# Nanobody changes against a DUF3885 domain-containing protein

Target, a DUF3885 domain-containing protein from Streptomycetaceae: MRYRFPERWVRFHALPEGKRYATSDADHAEILDRHHALLGDLLGVAPVGDGGLVAITCSWSATGAPTPRDSTVAATTPGAAHWRSDDLATEPGFHSWWHFYVSATDLRDSALDRLLLCVADDMTDGVILTEPACSWAVHPYDGGVDVFAESIGMRDELASAYAAWLPSTLQGP

Starting nanobody, numbered sequentially along the chain: EVQLVESGGGLVQAGGSLRLSCVASGITIEGHFLAWYRQPPGNERDWVATIVVGLKFYADSVKGRFTVSRDNAKNTLYLQMNSLEPEDTATYYCWDANKKIWGQGTLVTVSS

In silico complex, binder last:
Amino acid sequence: MRYRFPERWVRFHALPEGKRYATSDADHAEILDRHHALLGDLLGVAPVGDGGLVAITCSWSATGAPTPRDSTVAATTPGAAHWRSDDLATEPGFHSWWHFYVSATDLRDSALDRLLLCVADDMTDGVILTEPACSWAVHPYDGGVDVFAESIGMRDELASAYAAWLPSTLQGP
Amino acid sequence: EVQLVESGGGLVQAGGSLRLSCVASGITIEGHFLAWYRQPPGNERDWVATIVVGLKFYADSVKGRFTVSRDNAKNTLYLQMNSLEPEDTATYYCWDANKKIWGQGTLVTVSS
Repeated sequence: MRYRFPERWVRFHALPEGKRYATSDADHAEILDRHHALLGDLLGVAPVGDGGLVAITCSWSATGAPTPRDSTVAATTPGAAHWRSDDLATEPGFHSWWHFYVSATDLRDSALDRLLLCVADDMTDGVILTEPACSWAVHPYDGGVDVFAESIGMRDELASAYAAWLPSTLQGP
Repeated sequence: EVQLVESGGGLVQAGGSLRLSCVASGITIEGHFLAWYRQPPGNERDWVATIVVGLKFYADSVKGRFTVSRDNAKNTLYLQMNSLEPEDTATYYCWDANKKIWGQGTLVTVSS
């Protein structure tokens, strides 16, 4: 997504001053507050019924047969169904199968908060949040969150509204 | 050739029902993000419903009246529309988000 639509992409820190991992309950609350603010703004512009979210989570293996997700992650996304599996190996002769699962969630669901904290605490990777029309995507990771907005205008609005969360200019090039 | 072809549109009185079909050819739609959109006369295209695997999502304006479904053996997406209202008048399109292809559309006209 970032390489195909660089103008629609923006990255935010999940904690003040670029802190990567939570060390307190207040840090966890800040991580959740930032994600909720971003997701709430994104849902407000999406044509979504019920306010529903789509969560994509994954497992990994060396073969193309789907494997169960980590039990802690699976508990945050009850009813998830296998969606697809891709060999995402980056080196010749190497296999790295990713098995993607799709589930419904909601901004008000405490299970979503638990999933977000799993990501922030580096317990899982490859999580994508979107909405049923697939107009935008959010990729949380340990230390931050990538947003792939519906438009350049929406990307710029988010960057302006949450400018205090943007990475310093020292992160690029 | 890859195509999505809608059918089942027509003229119906308010309170009536229609079932739309979207038959895919040249691709297999099992497991895809599939959606229905509609474009009312003189307006932009609006999202109606999405199905992915067993999950179904609906716009607030159609929830409880419309049902999206899929028959993988027939490679077909359906939209069952009940309790139709004049504001449901639109051209209905199916969309495959995985392949980024639209169908040609089928017109639904709901008379009062």

All structures and binding outcomes here were computed rather than measured.

## Step 1: leucine in place of Phe33, serine in place of Ala59

The nanobody's Phe33, in CDR1, rested against the target's Val54, Trp83 and Cys134, while Ala59 in CDR2 grazed target Gly49. Set against the starting design, this variant was predicted to be a far weaker binder and was dropped. No reliable complex emerged. Leucine may have been too small to replace the ring, though the serine could also have contributed.

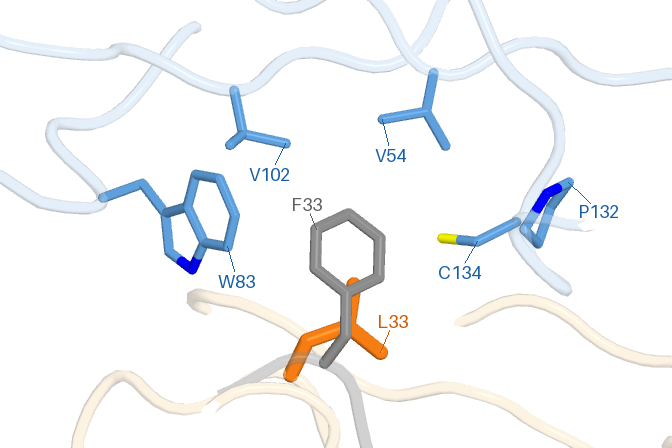
Leucine in place of Phe33 near Val54, Trp83 and Cys134, with the old side chain gray, the new one orange and target residues blue. Dashes in these pictures mark polar contacts in a single prediction; some don't hold up in repeat predictions, and the text doesn't count them.

## Step 2: aspartate in place of Gly31, tyrosine in place of Val53

Gly31 in CDR1 made a backbone hydrogen bond to target Trp83, and Val53 in CDR2 lay against target Ala81 and Trp83. The predicted outcome for binding was a large loss, so neither change stayed. The variant's position on the target was uncertain. Added charge or bulk beside that strand may have been responsible.

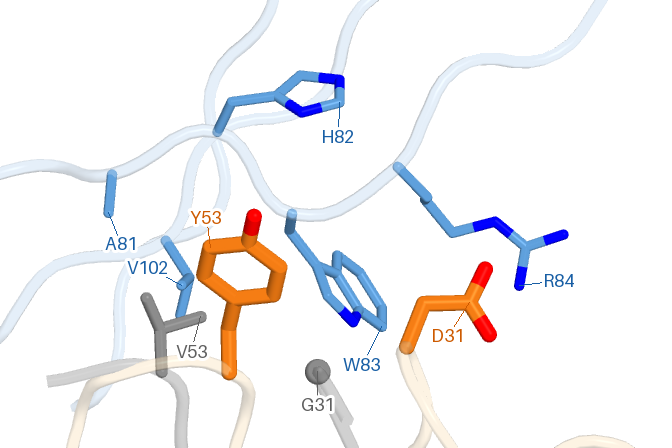
Aspartate in place of Gly31 and tyrosine in place of Val53, with target Ala81, Trp83 and Arg84.

## Step 3: tyrosine in place of Phe33, phenylalanine in place of Thr50

Phe33 sat in the Val54, Trp83 and Cys134 patch of the target. Thr50, in CDR2, touched target Pro132 and hydrogen-bonded to its backbone. The variant was predicted to bind much worse and was discarded, with no dependable pose to inspect. Phenylalanine cannot make threonine's side-chain hydrogen bond, and tyrosine's hydroxyl may have lacked a partner.

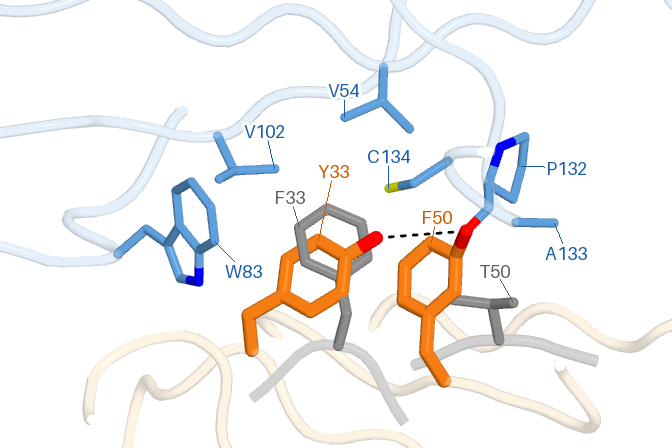
Tyrosine in place of Phe33 and phenylalanine in place of Thr50, with target Val54, Trp83 and Pro132.

## Step 4: asparagine in place of Phe33, isoleucine in place of Ala59

Phe33 covered largely nonpolar target surface, whereas Ala59 only brushed target Gly49. Honestly, this mutant looked like a big step backward in the predictions, and it was dropped. It could not be placed with confidence. A small polar amide seems a poor substitute for the ring, but its effect was not separated from the isoleucine's.

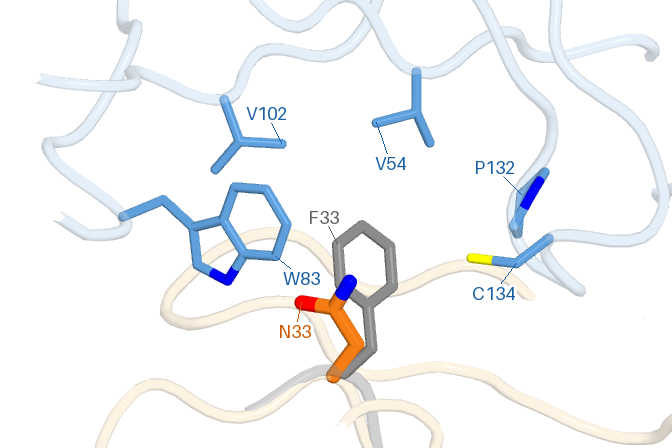
Asparagine in place of Phe33, laid onto the earlier pose, with target Val54, Trp83 and Cys134.

## Step 5: leucine in place of Phe57, lysine in place of Asn98

Phe57 in CDR2 nestled against target Val54, Ala104 and Pro132, and Asn98 in CDR3 skimmed target Trp83. Set against the best design so far, still the original, the variant was a far weaker predicted binder and was rejected. Its binding mode was unresolved. Losing a flat ring or adding a charge near Trp83 could each have hurt.

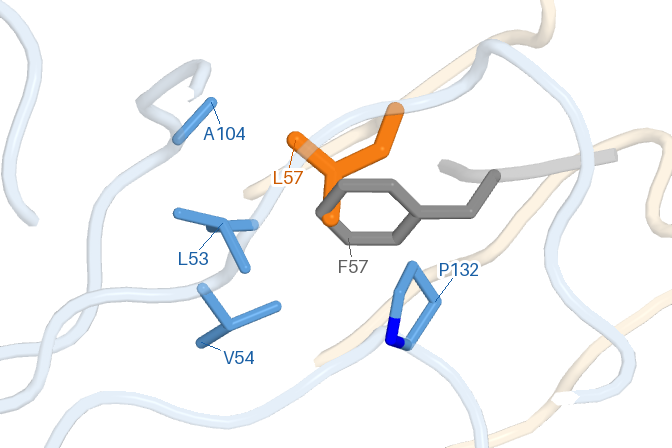
Leucine in place of Phe57, with target Val54, Ala104 and Pro132.

## Step 6: glutamate in place of Phe57

This step changed only the ring that met target Val54, Ala104 and Pro132. The computed outcome was a large loss of binding, so Phe57 stayed. No trustworthy pose came out, but here one change was responsible. Glutamate probably gave up hydrophobic contact while bringing a charge to a surface that could not satisfy it.

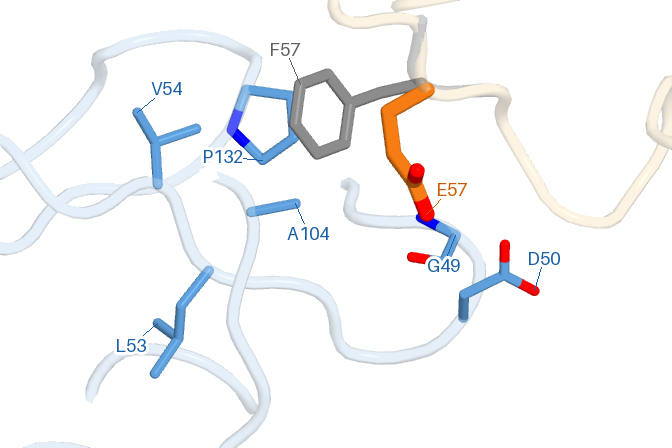
Glutamate in place of Phe57, laid onto the earlier pose, with target Asp50, Val54, Ala104 and Pro132.

## Step 7: tryptophan in place of Thr50, phenylalanine in place of Leu55

Thr50 was hydrogen-bonded to target Pro132, and Leu55 in CDR2 leaned on target Val102 and Ser103. The variant was predicted to bind far worse and was set aside. Its placement was unreliable, so crowding by one or both larger side chains is only a guess.

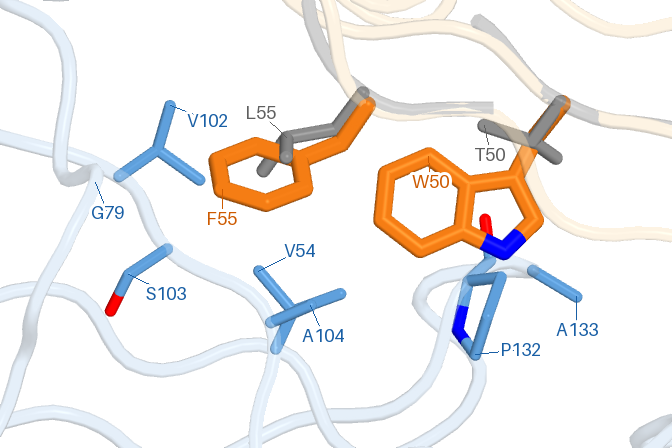
Tryptophan in place of Thr50 and phenylalanine in place of Leu55, laid onto the earlier pose, with target Val102, Ser103 and Pro132.

## Step 8: tryptophan in place of Phe33, leucine in place of Asn98

Phe33 contacted target Val54, Trp83 and Cys134, while Asn98 hardly reached Trp83. Honestly, the modelled mutant looked like a large improvement, and it became the best design so far.

Trp33 kept the old contacts, reached target Thr130 and hydrogen-bonded to the backbone of Pro132. Leu98 settled against Trp83. Tryptophan offers a broader ring and an NH donor, a combination that leucine, tyrosine and asparagine lacked and that plausibly suited this patch. Leu98 added nonpolar contact too, so the two changes share the credit.

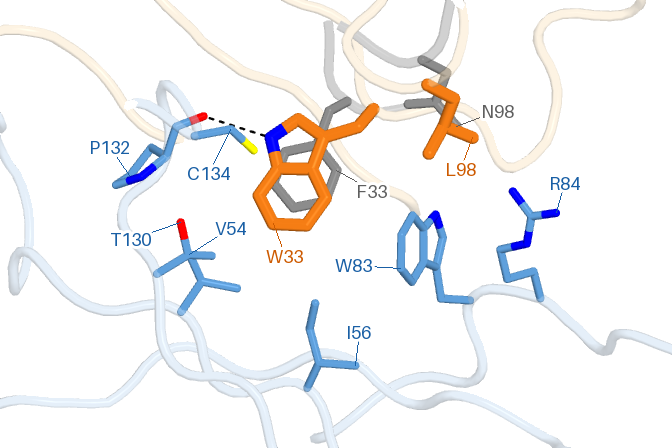
Tryptophan in place of Phe33 and leucine in place of Asn98, with target Val54, Trp83, Thr130, Pro132 and Cys134.

## Step 9: leucine in place of Gly31, asparagine in place of Gly54

Gly31 offered its backbone hydrogen bond to target Trp83, and the nanobody's Gly54, in CDR2, had no consistent contact. Set against the best design so far, the variant was a stronger predicted binder, and both changes were carried forward.

Leu31 made its backbone bond to target Arg84 instead and also lay against that residue, while Asn54 grazed target Ala81. The nanobody's Ala97 picked up target Cys134, and its Val53 lost Ala81. The extra contact with Arg84 may have helped, though neither change was tested alone.

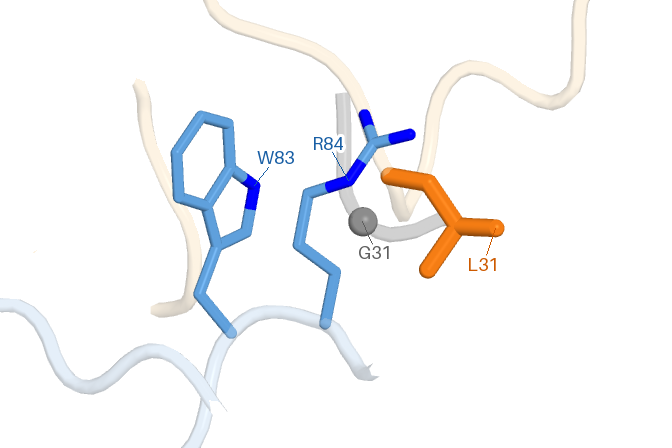
Leucine in place of Gly31, with target Trp83 and Arg84.

## Step 10: isoleucine in place of Leu31, leucine in place of Trp95

Leu31 engaged target Arg84, and Trp95 in CDR3 lightly touched target Ala133. The predicted outcome was a loss, and the pair was dropped.

Ile31 let go of Arg84 and bonded through its backbone to Trp83, while Leu95 made no lasting contact. The nanobody's Leu98 and Lys100 gained contacts with target Cys134, evidently without compensating. Losing Arg84 may have mattered, or Trp95 may have been supporting the nanobody's own loops.

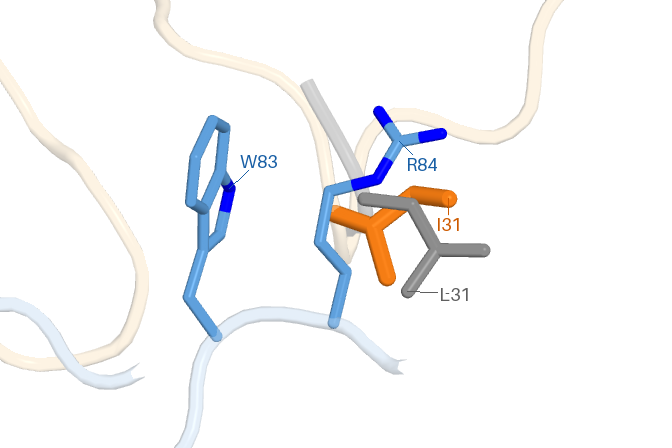
Isoleucine in place of Leu31, with target Trp83 and Arg84.

## Step 11: tryptophan in place of Thr50, lysine in place of Asn54

Thr50 held the backbone of target Pro132, while Asn54 sat at the edge of target Ala81. The variant was predicted to bind much worse and was not kept.

Trp50 touched Pro132 and Ala133 without the hydrogen bond, and Lys54 still only brushed Ala81. Trp33 also lost its bond to Pro132, and Leu31 shifted from Arg84 to Trp83. The bulky ring probably pushed the interface out of register, which fits both earlier aromatics at position 50, although each had a companion change.

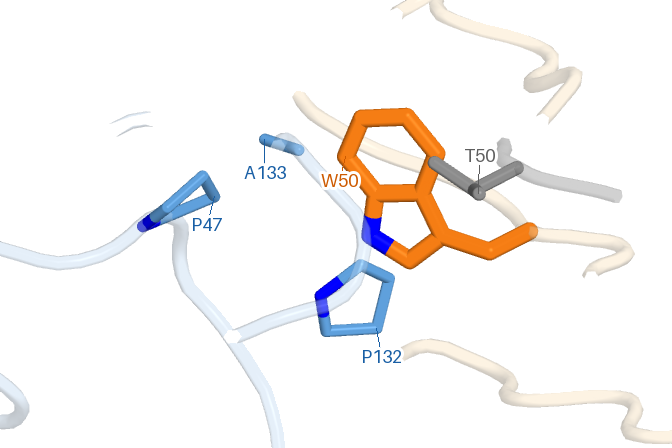
Tryptophan in place of Thr50, with target Pro47, Pro132 and Ala133.

## Step 12: arginine in place of Leu55, lysine in place of Ala97

Leu55 covered target Val102 and Ser103, and Ala97 in CDR3 touched target Cys134. Honestly, the prediction made this mutant look like a major step backward, so it was discarded. No credible complex was obtained. Both changes put long, charged side chains at uncharged contacts, and either might have been disruptive.

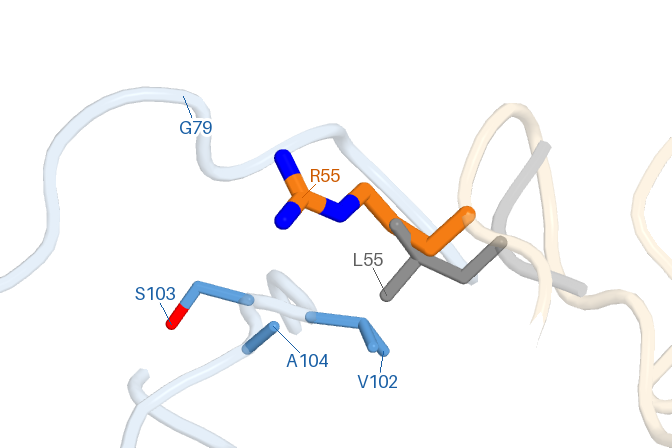
Arginine in place of Leu55, with target Val102, Ser103 and Ala104.

## Step 13: asparagine in place of Leu31, glutamine in place of His32

Leu31 touched and backbone-bonded target Arg84, and neighboring His32 skimmed Trp83 and Arg84. Set against the best design so far, the variant was an equivalent predicted binder and was not adopted.

Asn31 still lay against Arg84, although its backbone bond moved to Trp83. Gln32 grazed only Trp83, and the nanobody's Val53 regained target Ala81. Position 31 apparently did not need to be hydrophobic.

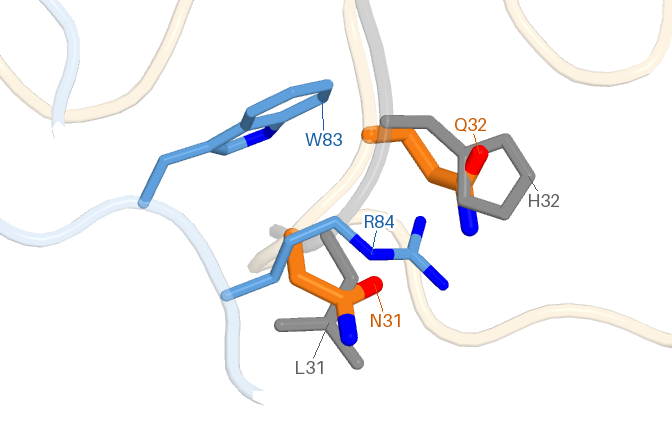
Asparagine in place of Leu31 and glutamine in place of His32, with target Trp83 and Arg84.

## Step 14: tyrosine in place of Leu55, histidine in place of Phe57

Leu55 met target Val102 and Ser103, while Phe57 contacted target Asp50, Val54, Ala104 and Pro132. The computed outcome was a loss of binding, and both original residues stayed.

Tyr55 moved onto Val54, Ala104 and Pro132, the patch Phe57 had filled, leaving His57 against target Gly52 and Pro132. One ring thus stood in for another, but the Val102 and Ser103 contacts were gone, which likely contributed.

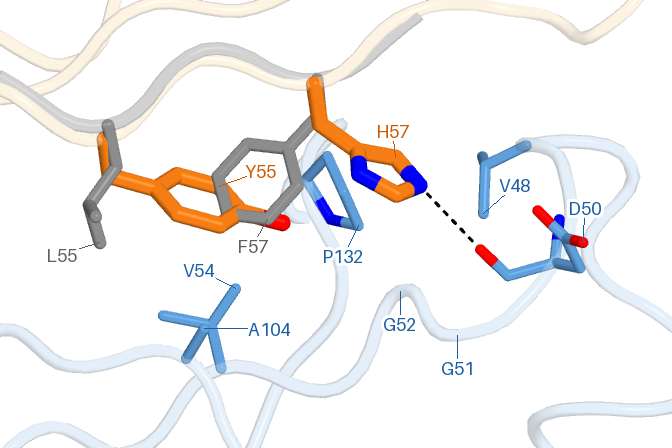
Tyrosine in place of Leu55 and histidine in place of Phe57, with target Gly52, Val54, Ala104 and Pro132.

## Step 15: glycine in place of Val53

The nanobody's Val53 now lay against target Trp83 and Val102. The variant was predicted to bind better and became the best design so far.

Gly53 only brushed those residues, and the nanobody's Val52 lost its contact with Val102, so the contacts do not explain the gain. Glycine may have relieved crowding or let CDR2 turn more comfortably, consistent with the poor showing of the Tyr53 variant.

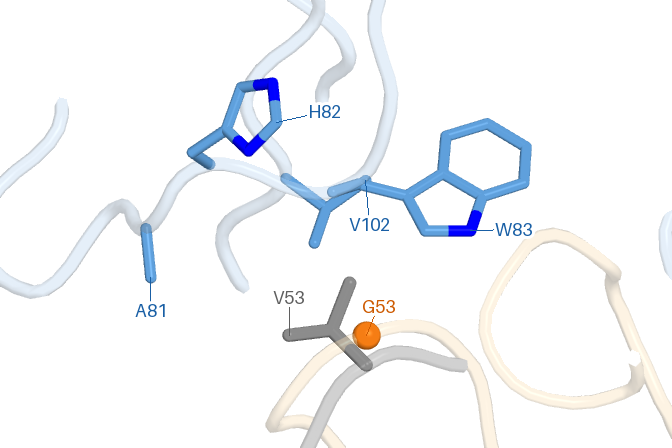
Glycine in place of Val53, with target Ala81, Trp83 and Val102.

## Step 16: glutamine in place of Asn54, valine in place of Leu55

Asn54 by now rested on target Ala81, and Leu55 spanned target Val102 and Ser103. Honestly, this mutant looked like a step backward in predicted binding, and it was dropped.

Gln54 kept Ala81, but Val55 reached only Val102. The nanobody's Val52 regained Val102, while Ala97 lost target Cys134. Valine's shorter reach is one possible cause, though the glutamine cannot be cleared.

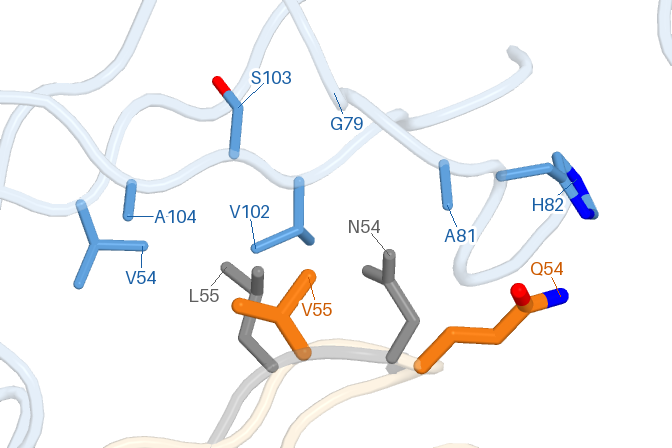
Glutamine in place of Asn54 and valine in place of Leu55, with target Ala81, Val102 and Ser103.

## Step 17: leucine in place of Val52, isoleucine in place of Leu55

The nanobody's Val52, in CDR2, touched target Trp83, and Leu55 lay on target Val102 and Ser103. Set against the best design so far, the variant was a weaker predicted binder and was rejected.

Leu52 contacted both Trp83 and Val102, and Ile55 kept leucine's partners. However, Trp33 lost target Trp83 and Ala97 lost Cys134. Even these conservative changes seem to have disturbed the neighboring fit.

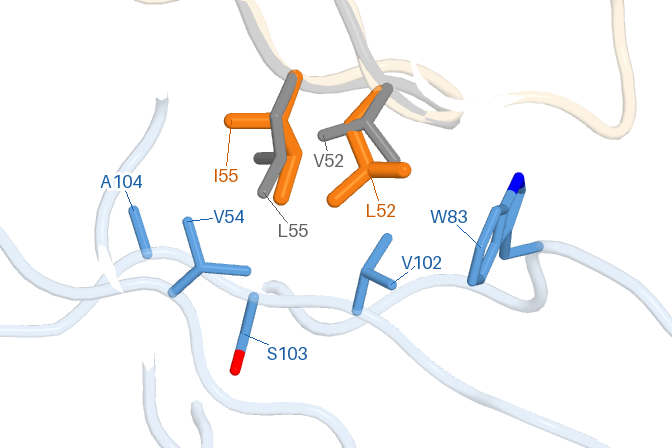
Leucine in place of Val52 and isoleucine in place of Leu55, with target Trp83, Val102 and Ser103.

## Step 18: valine in place of Leu31, tryptophan in place of Phe57

Leu31 engaged target Arg84, and Phe57 filled the patch at target Val54, Ala104 and Pro132. The predicted outcome was essentially no change, so the pair was not adopted.

Val31 and Trp57 both reproduced the old contacts, and the nanobody's framework Trp47 gained target Val48. The patch apparently accepted another large aromatic without rewarding the extra size.

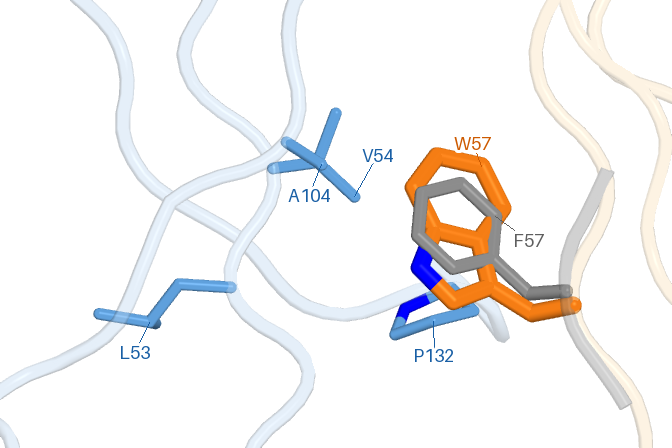
Tryptophan in place of Phe57, with target Val54, Ala104 and Pro132.

## The final design and what the target wants

The overall best came from step 15 and carried Leu31, Trp33, Gly53, Asn54 and Leu98. It was predicted to bind far better than the start, with a confidently modelled interface.

Final nanobody: EVQLVESGGGLVQAGGSLRLSCVASGITIELHWLAWYRQPPGNERDWVATIVGNLKFYADSVKGRFTVSRDNAKNTLYLQMNSLEPEDTATYYCWDALKKIWGQGTLVTVSS

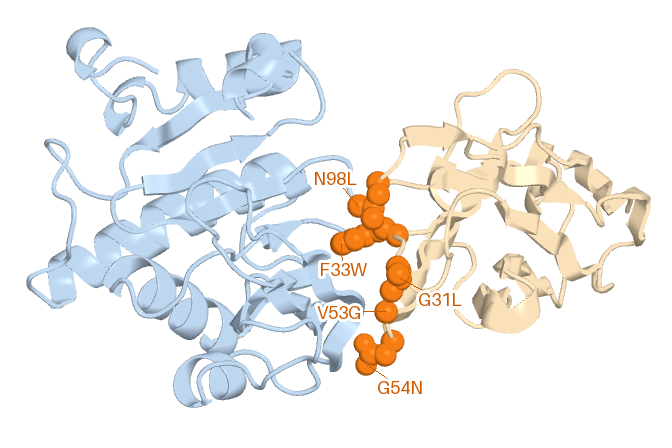
The final complex, with the target pale blue, the nanobody pale orange and side chains differing from the start as orange spheres.

The predictions favored two large aromatics on the nanobody. Trp33 covered target Val54, Ile56, Trp83, Thr130 and Cys134 and hydrogen-bonded to the Pro132 backbone, while phenylalanine or tryptophan at 57 covered Val54, Ala104 and Pro132. A small, hydrogen-bonding Thr50 also held Pro132, beside framework Trp47.

Around that core, they favored nonpolar Val52 and Leu98 against target Trp83, Leu55 against Val102 and Ser103, a small Ala97 against Cys134, and glycine at 53. Asn54 met target Ala81. Position 31 was more tolerant, with leucine, valine and asparagine all reaching target Arg84.

The predictions argued against aromatics at 50, smaller side chains at 33, replacing Leu55, and charges on the nonpolar patches. Most of that evidence came from paired changes, so the clearest single lessons were to avoid glutamate at 57 and to prefer glycine over valine at 53.